# Reading an interface: a three-helix minibinder on scallop neuroglobin

## The starting design and how it sits

The target is neuroglobin from Pectinidae, the scallop family, a member of the oxygen-binding globin family. The binder is a minibinder of 68 residues. Every structure and every outcome below is a structure prediction model's opinion of the interface, not a laboratory measurement, and whether any of these designs really binds is unknown.

Target sequence: MEGTKTPLSSGDKILIKQSWSQFTSTGSLADVGVPMFAKLFADYPDVKTLFSFMREGGGSLESEAVRNHAEGVMGVVGTAVESIDNLEGLVPTVRSLGAKHYTYGAQTAHLGPVGECLLYAMEKKLKEKFTNETKLAWLKLYDVISVAFQDGLEEEGRKQG

Starting design: SREARELREFFRLFVDSLDSPPLRRALRRRLERAGSRAARRILRALSSFEAMLRGYGPPLVFFFVAAV

In the model, helix 1 of the binder lies along the target with L7, F11 and V15 facing it. L7 meets T79 and E82, F11 meets T79, L90 and T93, and V15 meets T93, S96, L97 and K100. At the end of this helix, D19 pairs its negative charge with K100 of the target. Helix 3 adds two more salt bridges, R41 to E82 and R44 to E71, while M52 and Y56 rest against F53. The C-terminal loop completes the interface: L60 sits on Y104, and the backbones of F62 and F63 hydrogen-bond to H69 and H101.

Each step below mutates the best design so far, called the parent.

## The C-terminal loop and the middle of helix 1

The first step is F64->L, in the binder's C-terminal loop. Set against the parent, it is predicted to be equivalent, so the parent stays. F64 makes only light contact with H69 and H101 of the target; L64 makes equally light contact with V73 and H101, in a slightly shifted pose. Both side chains are nonpolar, which may be why the exchange costs so little.

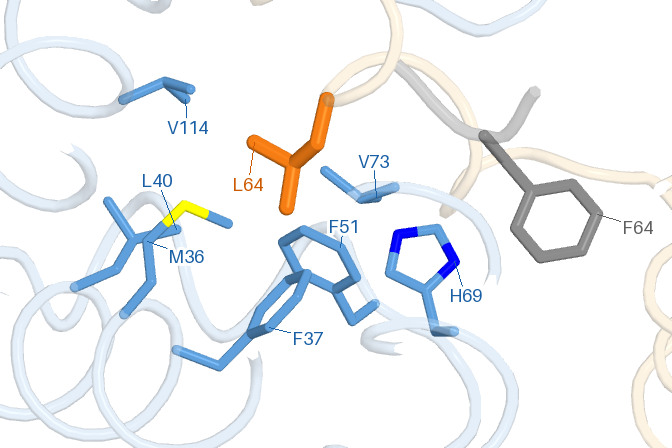
F64->L with the old side chain in gray, the new one in orange and target residues, including H69, V73 and V114, in blue. Here and below, any dashes link polar atoms that lie close in one sampled model; some don't hold up in repeat predictions, and the text doesn't count them.

The next step pairs V15->L in helix 1 with L60->F in the loop. With both mutations, the predicted hold of the binder on the target loosens, and the parent is kept. V15 had packed against T93, S96, L97 and K100, and L60 against Y104. The new side chains are not placed confidently enough for their contacts to be read. Phenylalanine is bulkier than leucine and may fit poorly at 60, but the two mutations cannot be separated.

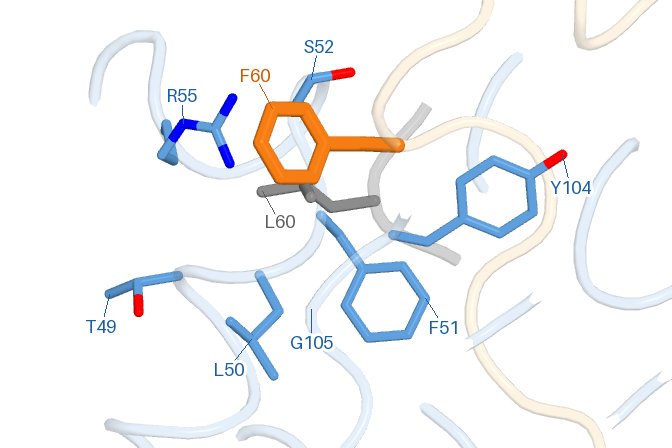
L60->F beside target residues F51, S52 and Y104.

Two loop mutations follow, P59->R and A66->Q. With them, predicted binding to the target is unaffected, and the parent remains. P59 lightly touches Y104, whereas R59 lightly touches L50; residue 66 brushes G72 and V76 before and after. V68 gains packing on T79. With so little contact at either site, there is probably little to win or lose.

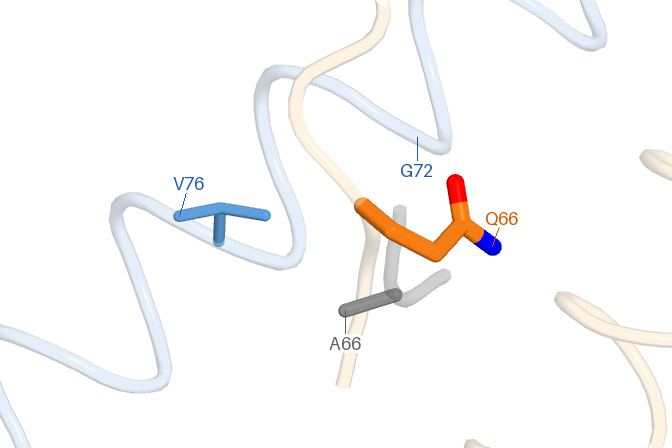
A66->Q beside target residues G72 and V76.

## The chain ends and the nonpolar face

V68->M changes the binder's last residue. Compared with the parent, it produces equivalent predicted binding, and the parent is unchanged. Neither valine nor methionine holds a steady contact with the target here, although the pose moves a little. Both are nonpolar, so the chemistry at this end hardly changes.

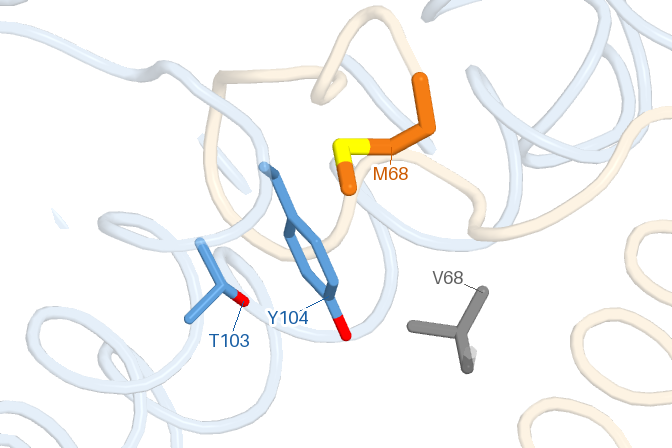
V68->M beside target residues T103 and Y104.

This step combines F11->Y in helix 1, F49->Y in helix 3 and F62->L in the loop. Carrying all three, the binder is probably weaker than the parent, which is retained. F11 had packed on T79, L90 and T93, F62 had offered its backbone to H69, and F49 had no steady contact. The model does not place the replacements confidently. Tyrosine's added hydroxyl may suit the nonpolar contact at 11 poorly, though no single mutation can be blamed.

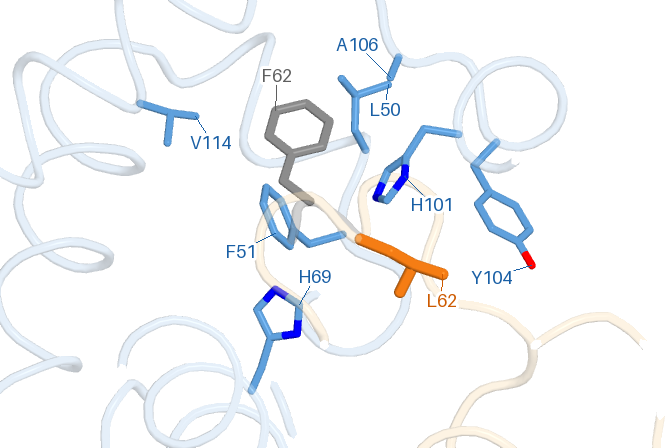
F62->L beside target residues H69, H101 and Y104.

Next come E3->R, near the start of helix 1, and V68->L, at the far end of the chain. According to the structural model, the pair increases binding to the target, and it is carried forward as the new parent. E3 had no steady contact, while R3 comes lightly against E82, where opposite charges could attract. L68 now packs on Y142 and I145, which V68 did not reach. S48 also gains a hydrogen bond to the backbone of N68. How much each mutation contributes is unknown.

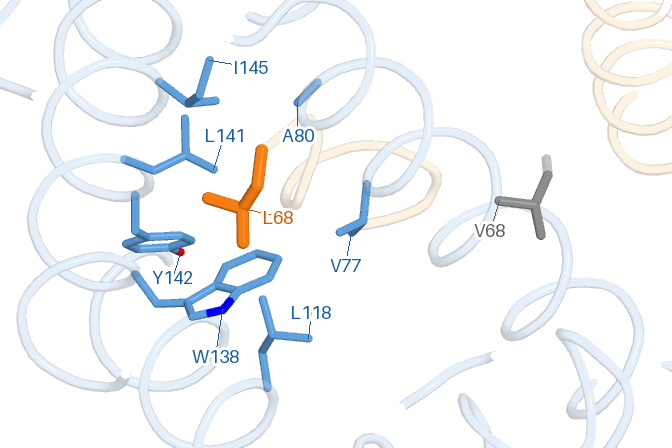
V68->L beside target residues L141, Y142 and I145.

## The loop, helix 1 and the F53 patch

Three loop mutations arrive together: F64->V, V65->K and L68->M. Set against the parent, the triple is predicted to be far worse, and the parent stands. In this parent, F64 packs on V76 and L97 with a backbone hydrogen bond to H101, V65 packs on H101 and F149, and L68 packs on Y142 and I145. None of the new contacts can be read with confidence. A charged lysine replacing nonpolar V65 is a plausible source of trouble, but the step does not isolate it.

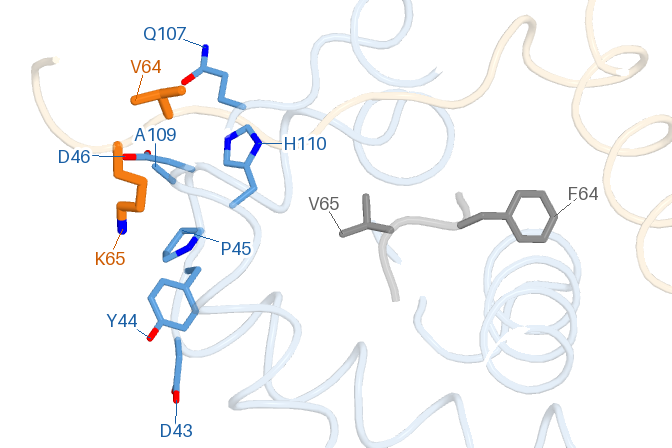
F64->V and V65->K beside target residues Y44, D46 and H110.

V15->D in helix 1 is tried with Y56->F in helix 3. With this pair, the predicted hold on the target loosens greatly, and the parent is kept. V15 had packed on T93, S96, L97 and K100, and Y56 on S52, F53 and A65; neither replacement is placed confidently. Aspartate could in principle attract K100, but its charge is probably unwelcome in a contact that valine made through nonpolar packing. The share due to Y56->F stays unknown.

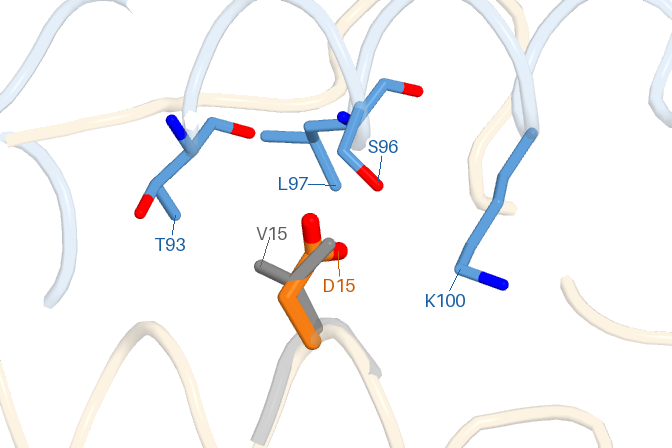
V15->D beside target residues T93, S96, L97 and K100.

M52->E, in helix 3, is made alone. With it, predicted binding to the target is better, and E52 joins the parent. M52 packs on F53; E52 keeps that contact and adds a hydrogen bond to H69. The gain probably comes from this polar partner, which methionine's side chain does not engage.

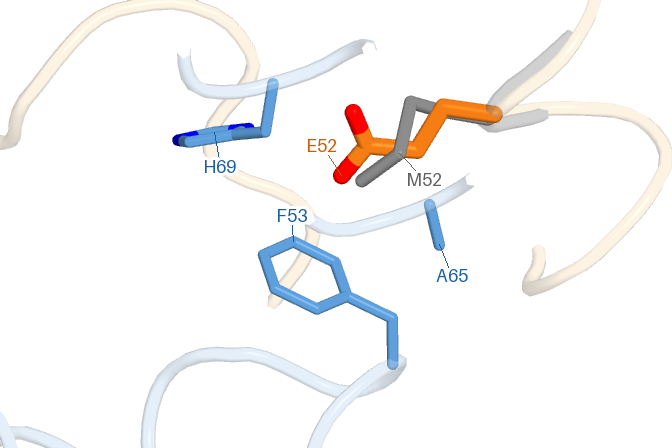
M52->E beside target residues F53, A65 and H69.

## Helix 3 against the stretch from N68 to G78

A45->N is also made alone. Compared with the parent, it produces looser predicted binding and is not kept. A45 has no steady contact, and N45 only grazes N68 and E71. Around it, F11 gains V94 and R41 gains a salt bridge with E71, but L7 loses T79 and R8 loses S83 and N86. The shifted pose may cost more at helix 1 than it returns.

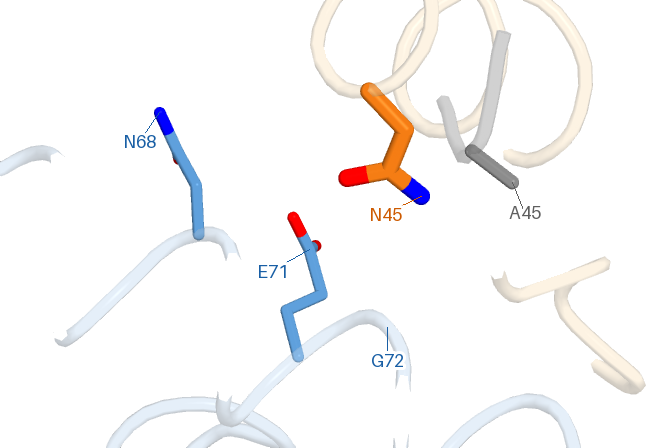
A45->N beside target residues N68, E71 and G72.

Two tyrosines enter the loop, F63->Y and L68->Y. Carrying them, the binder is probably weaker than the parent, which stays in place. Y63 touches the target lightly, as F63 did, though it reaches V76 and H101 too. Y68 keeps Y142 but loses I145, while F64 gains it. The added hydroxyls may sit poorly among nonpolar neighbours, but the contacts alone do not settle the matter.

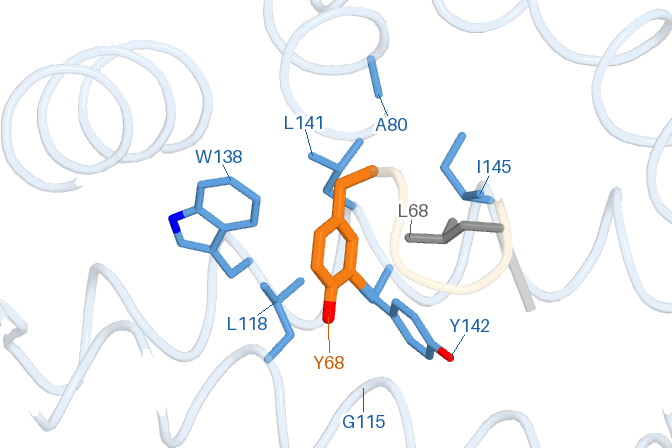
L68->Y beside target residues L141, Y142 and I145.

F11->L in helix 1, R41->W in helix 3 and P58->R in the loop come next. According to the structural model, the trio decreases binding to the target, so the parent is retained. L11 holds T79 and T93 but gives up V76 and L90, consistent with a smaller side chain covering less. W41 packs on G75 and G78, residue 58 has no steady contact either way, and E52 loses its packing on F53. The blame remains shared.

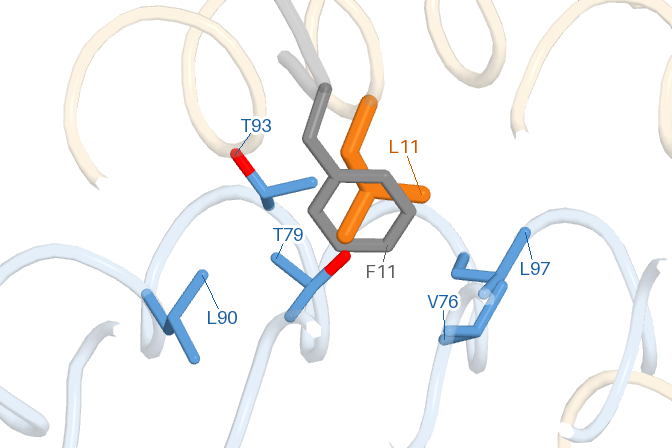
F11->L beside target residues V76, T79, L90 and T93.

## Between helix 3 and the chain end

This step joins R41->Q and S48->L in helix 3 with L68->V at the chain end. Set against the parent, the combination is predicted to be better and becomes the new parent. Q41 forms a hydrogen bond to T79, where R41 had only light contacts. L48 packs on N68 and E71, which S48 merely touched. V68 gives up Y142 and I145, so the improvement probably comes from helix 3, although the mutations were not tested apart.

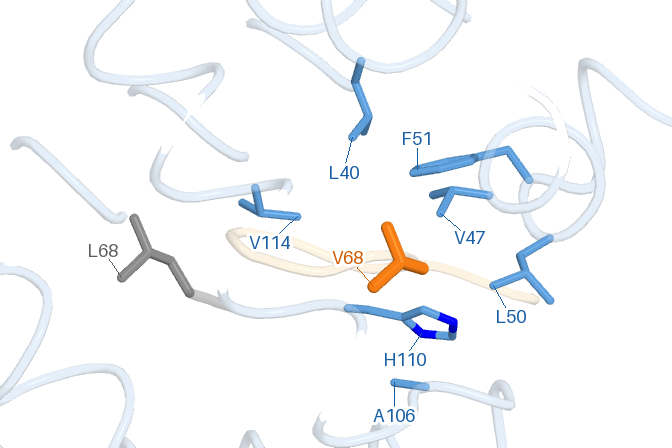
L68->V beside target residues L50, F51 and V114.

L48->S, Y56->H and A67->P are then combined. With all three, the predicted hold on the target loosens, and the parent stays. S48 keeps N68 but loses E71. H56 keeps F53 and A65, loses S52 and gains a hydrogen bond to E56 of the target. P67 packs on V76, Q41 hydrogen-bonds to the backbone of G75, and F63 reaches V114. These gains do not explain the decline; the smaller, polar serine at 48 may contribute to it.

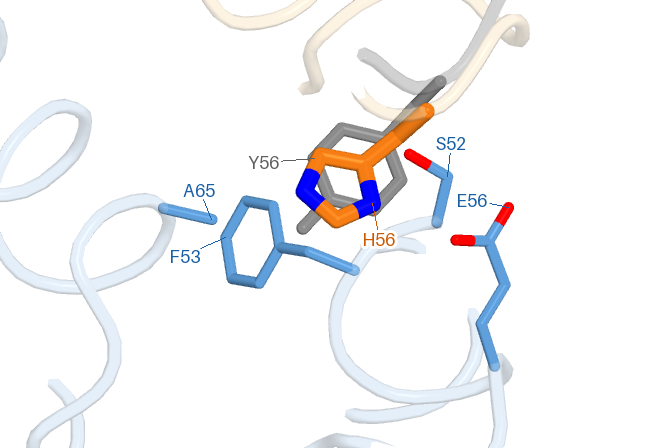
Y56->H beside target residues S52, F53, E56 and A65.

A45->N returns, now with L60->S and F64->L in the loop. With this set, predicted binding to the target is better, and all three mutations are carried forward. N45 now hydrogen-bonds to the backbone of G72, a contact it lacked when tried alone. S60 packs on F51 and hydrogen-bonds to both the side chain and the backbone of S52, where L60 had only brushed Y104. L64 trades G72, V73, V76 and L97 for V114. V68 gains L141, while R44 loses its packing on E71. The new polar contacts probably help, but the credit is shared.

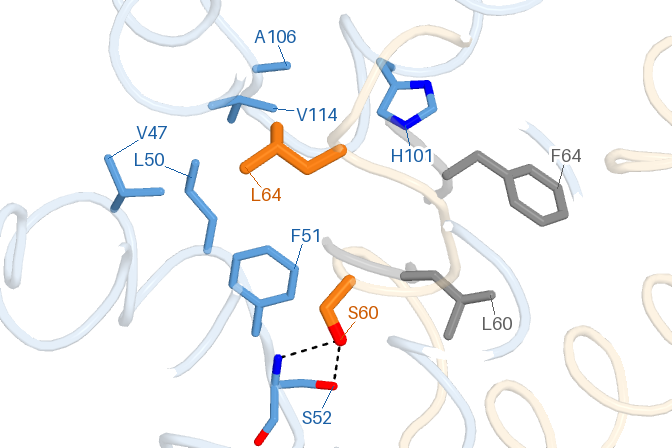
F64->L and L60->S beside target residues F51, S52, H101 and V114.

The next step takes R8->Y in helix 1 with R44->Q in helix 3. Compared with the parent, the pair produces much looser predicted binding, and the parent stands. Y8 keeps G89 and L90 and hydrogen-bonds to the backbone of G89, but loses S83 and N86. Q44 replaces a salt bridge to E71 with a hydrogen bond; losing that charge pairing is a likely cost. N45 also loses G72, and V68 loses L141.

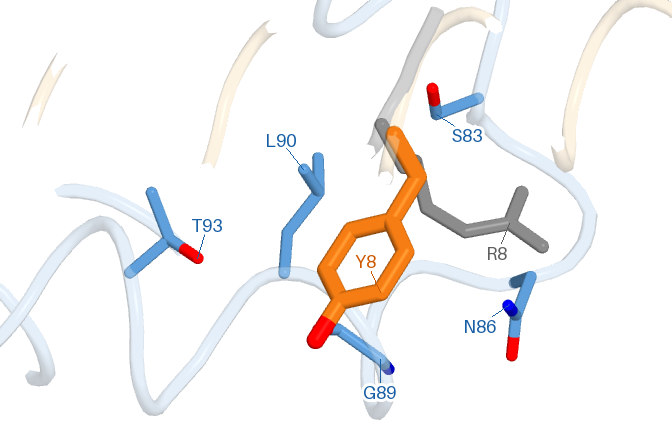
R8->Y beside target residues S83, N86, G89 and L90.

## The assembled interface

The best design overall is the parent left standing after that step. It is predicted to bind far better than the starting design, and its interface is modelled with confidence.

Final design: SRRARELREFFRLFVDSLDSPPLRRALRRRLERAGSRAARQILRNLSLFEAELRGYGPPSVFFLVAAV

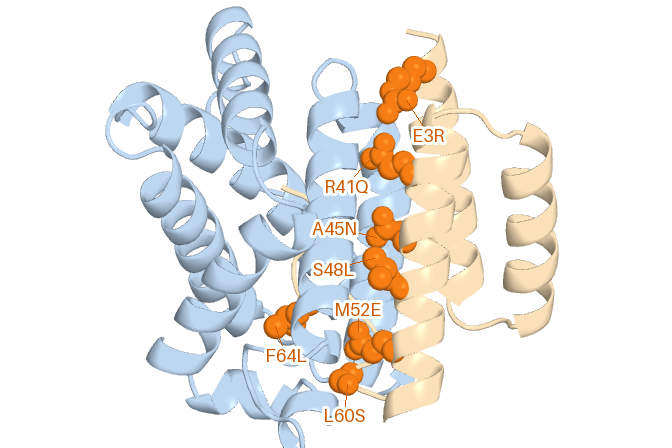
The whole final complex, with the target in pale blue, the binder in pale orange and the side chains that differ from the start as orange spheres.

## What this target wants from a binder

The predictions favor a nonpolar strip on helix 1: L7, F11 and V15 set against T79, L90, T93 and L97. Every set of mutations that altered F11 or V15 is predicted to be weaker, though always in company. At the edges, charge is useful: R3 faces E82, D19 faces K100 and R44 faces E71.

On helix 3, E52 is the clearest lesson, because it was tested alone: an acidic side chain that can hydrogen-bond to H69 while resting on F53. Q41 and L48 appear in a favored combination, and Y56 is best left alone, since both sets that replaced it did worse. N45 depends on its surroundings, being unfavorable alone but part of a favored set.

In the loop, a small polar residue at 60 seems to suit S52, while phenylalanine there belonged to a weaker pair. Position 64 accepts leucine. Position 68 tolerates several nonpolar side chains, with no clear favorite.

The predictions advise against putting charge into nonpolar contacts, as in the sets with D15 and K65, and against giving up the R44 pairing. Those warnings keep their doubt, because each came from mutations made together.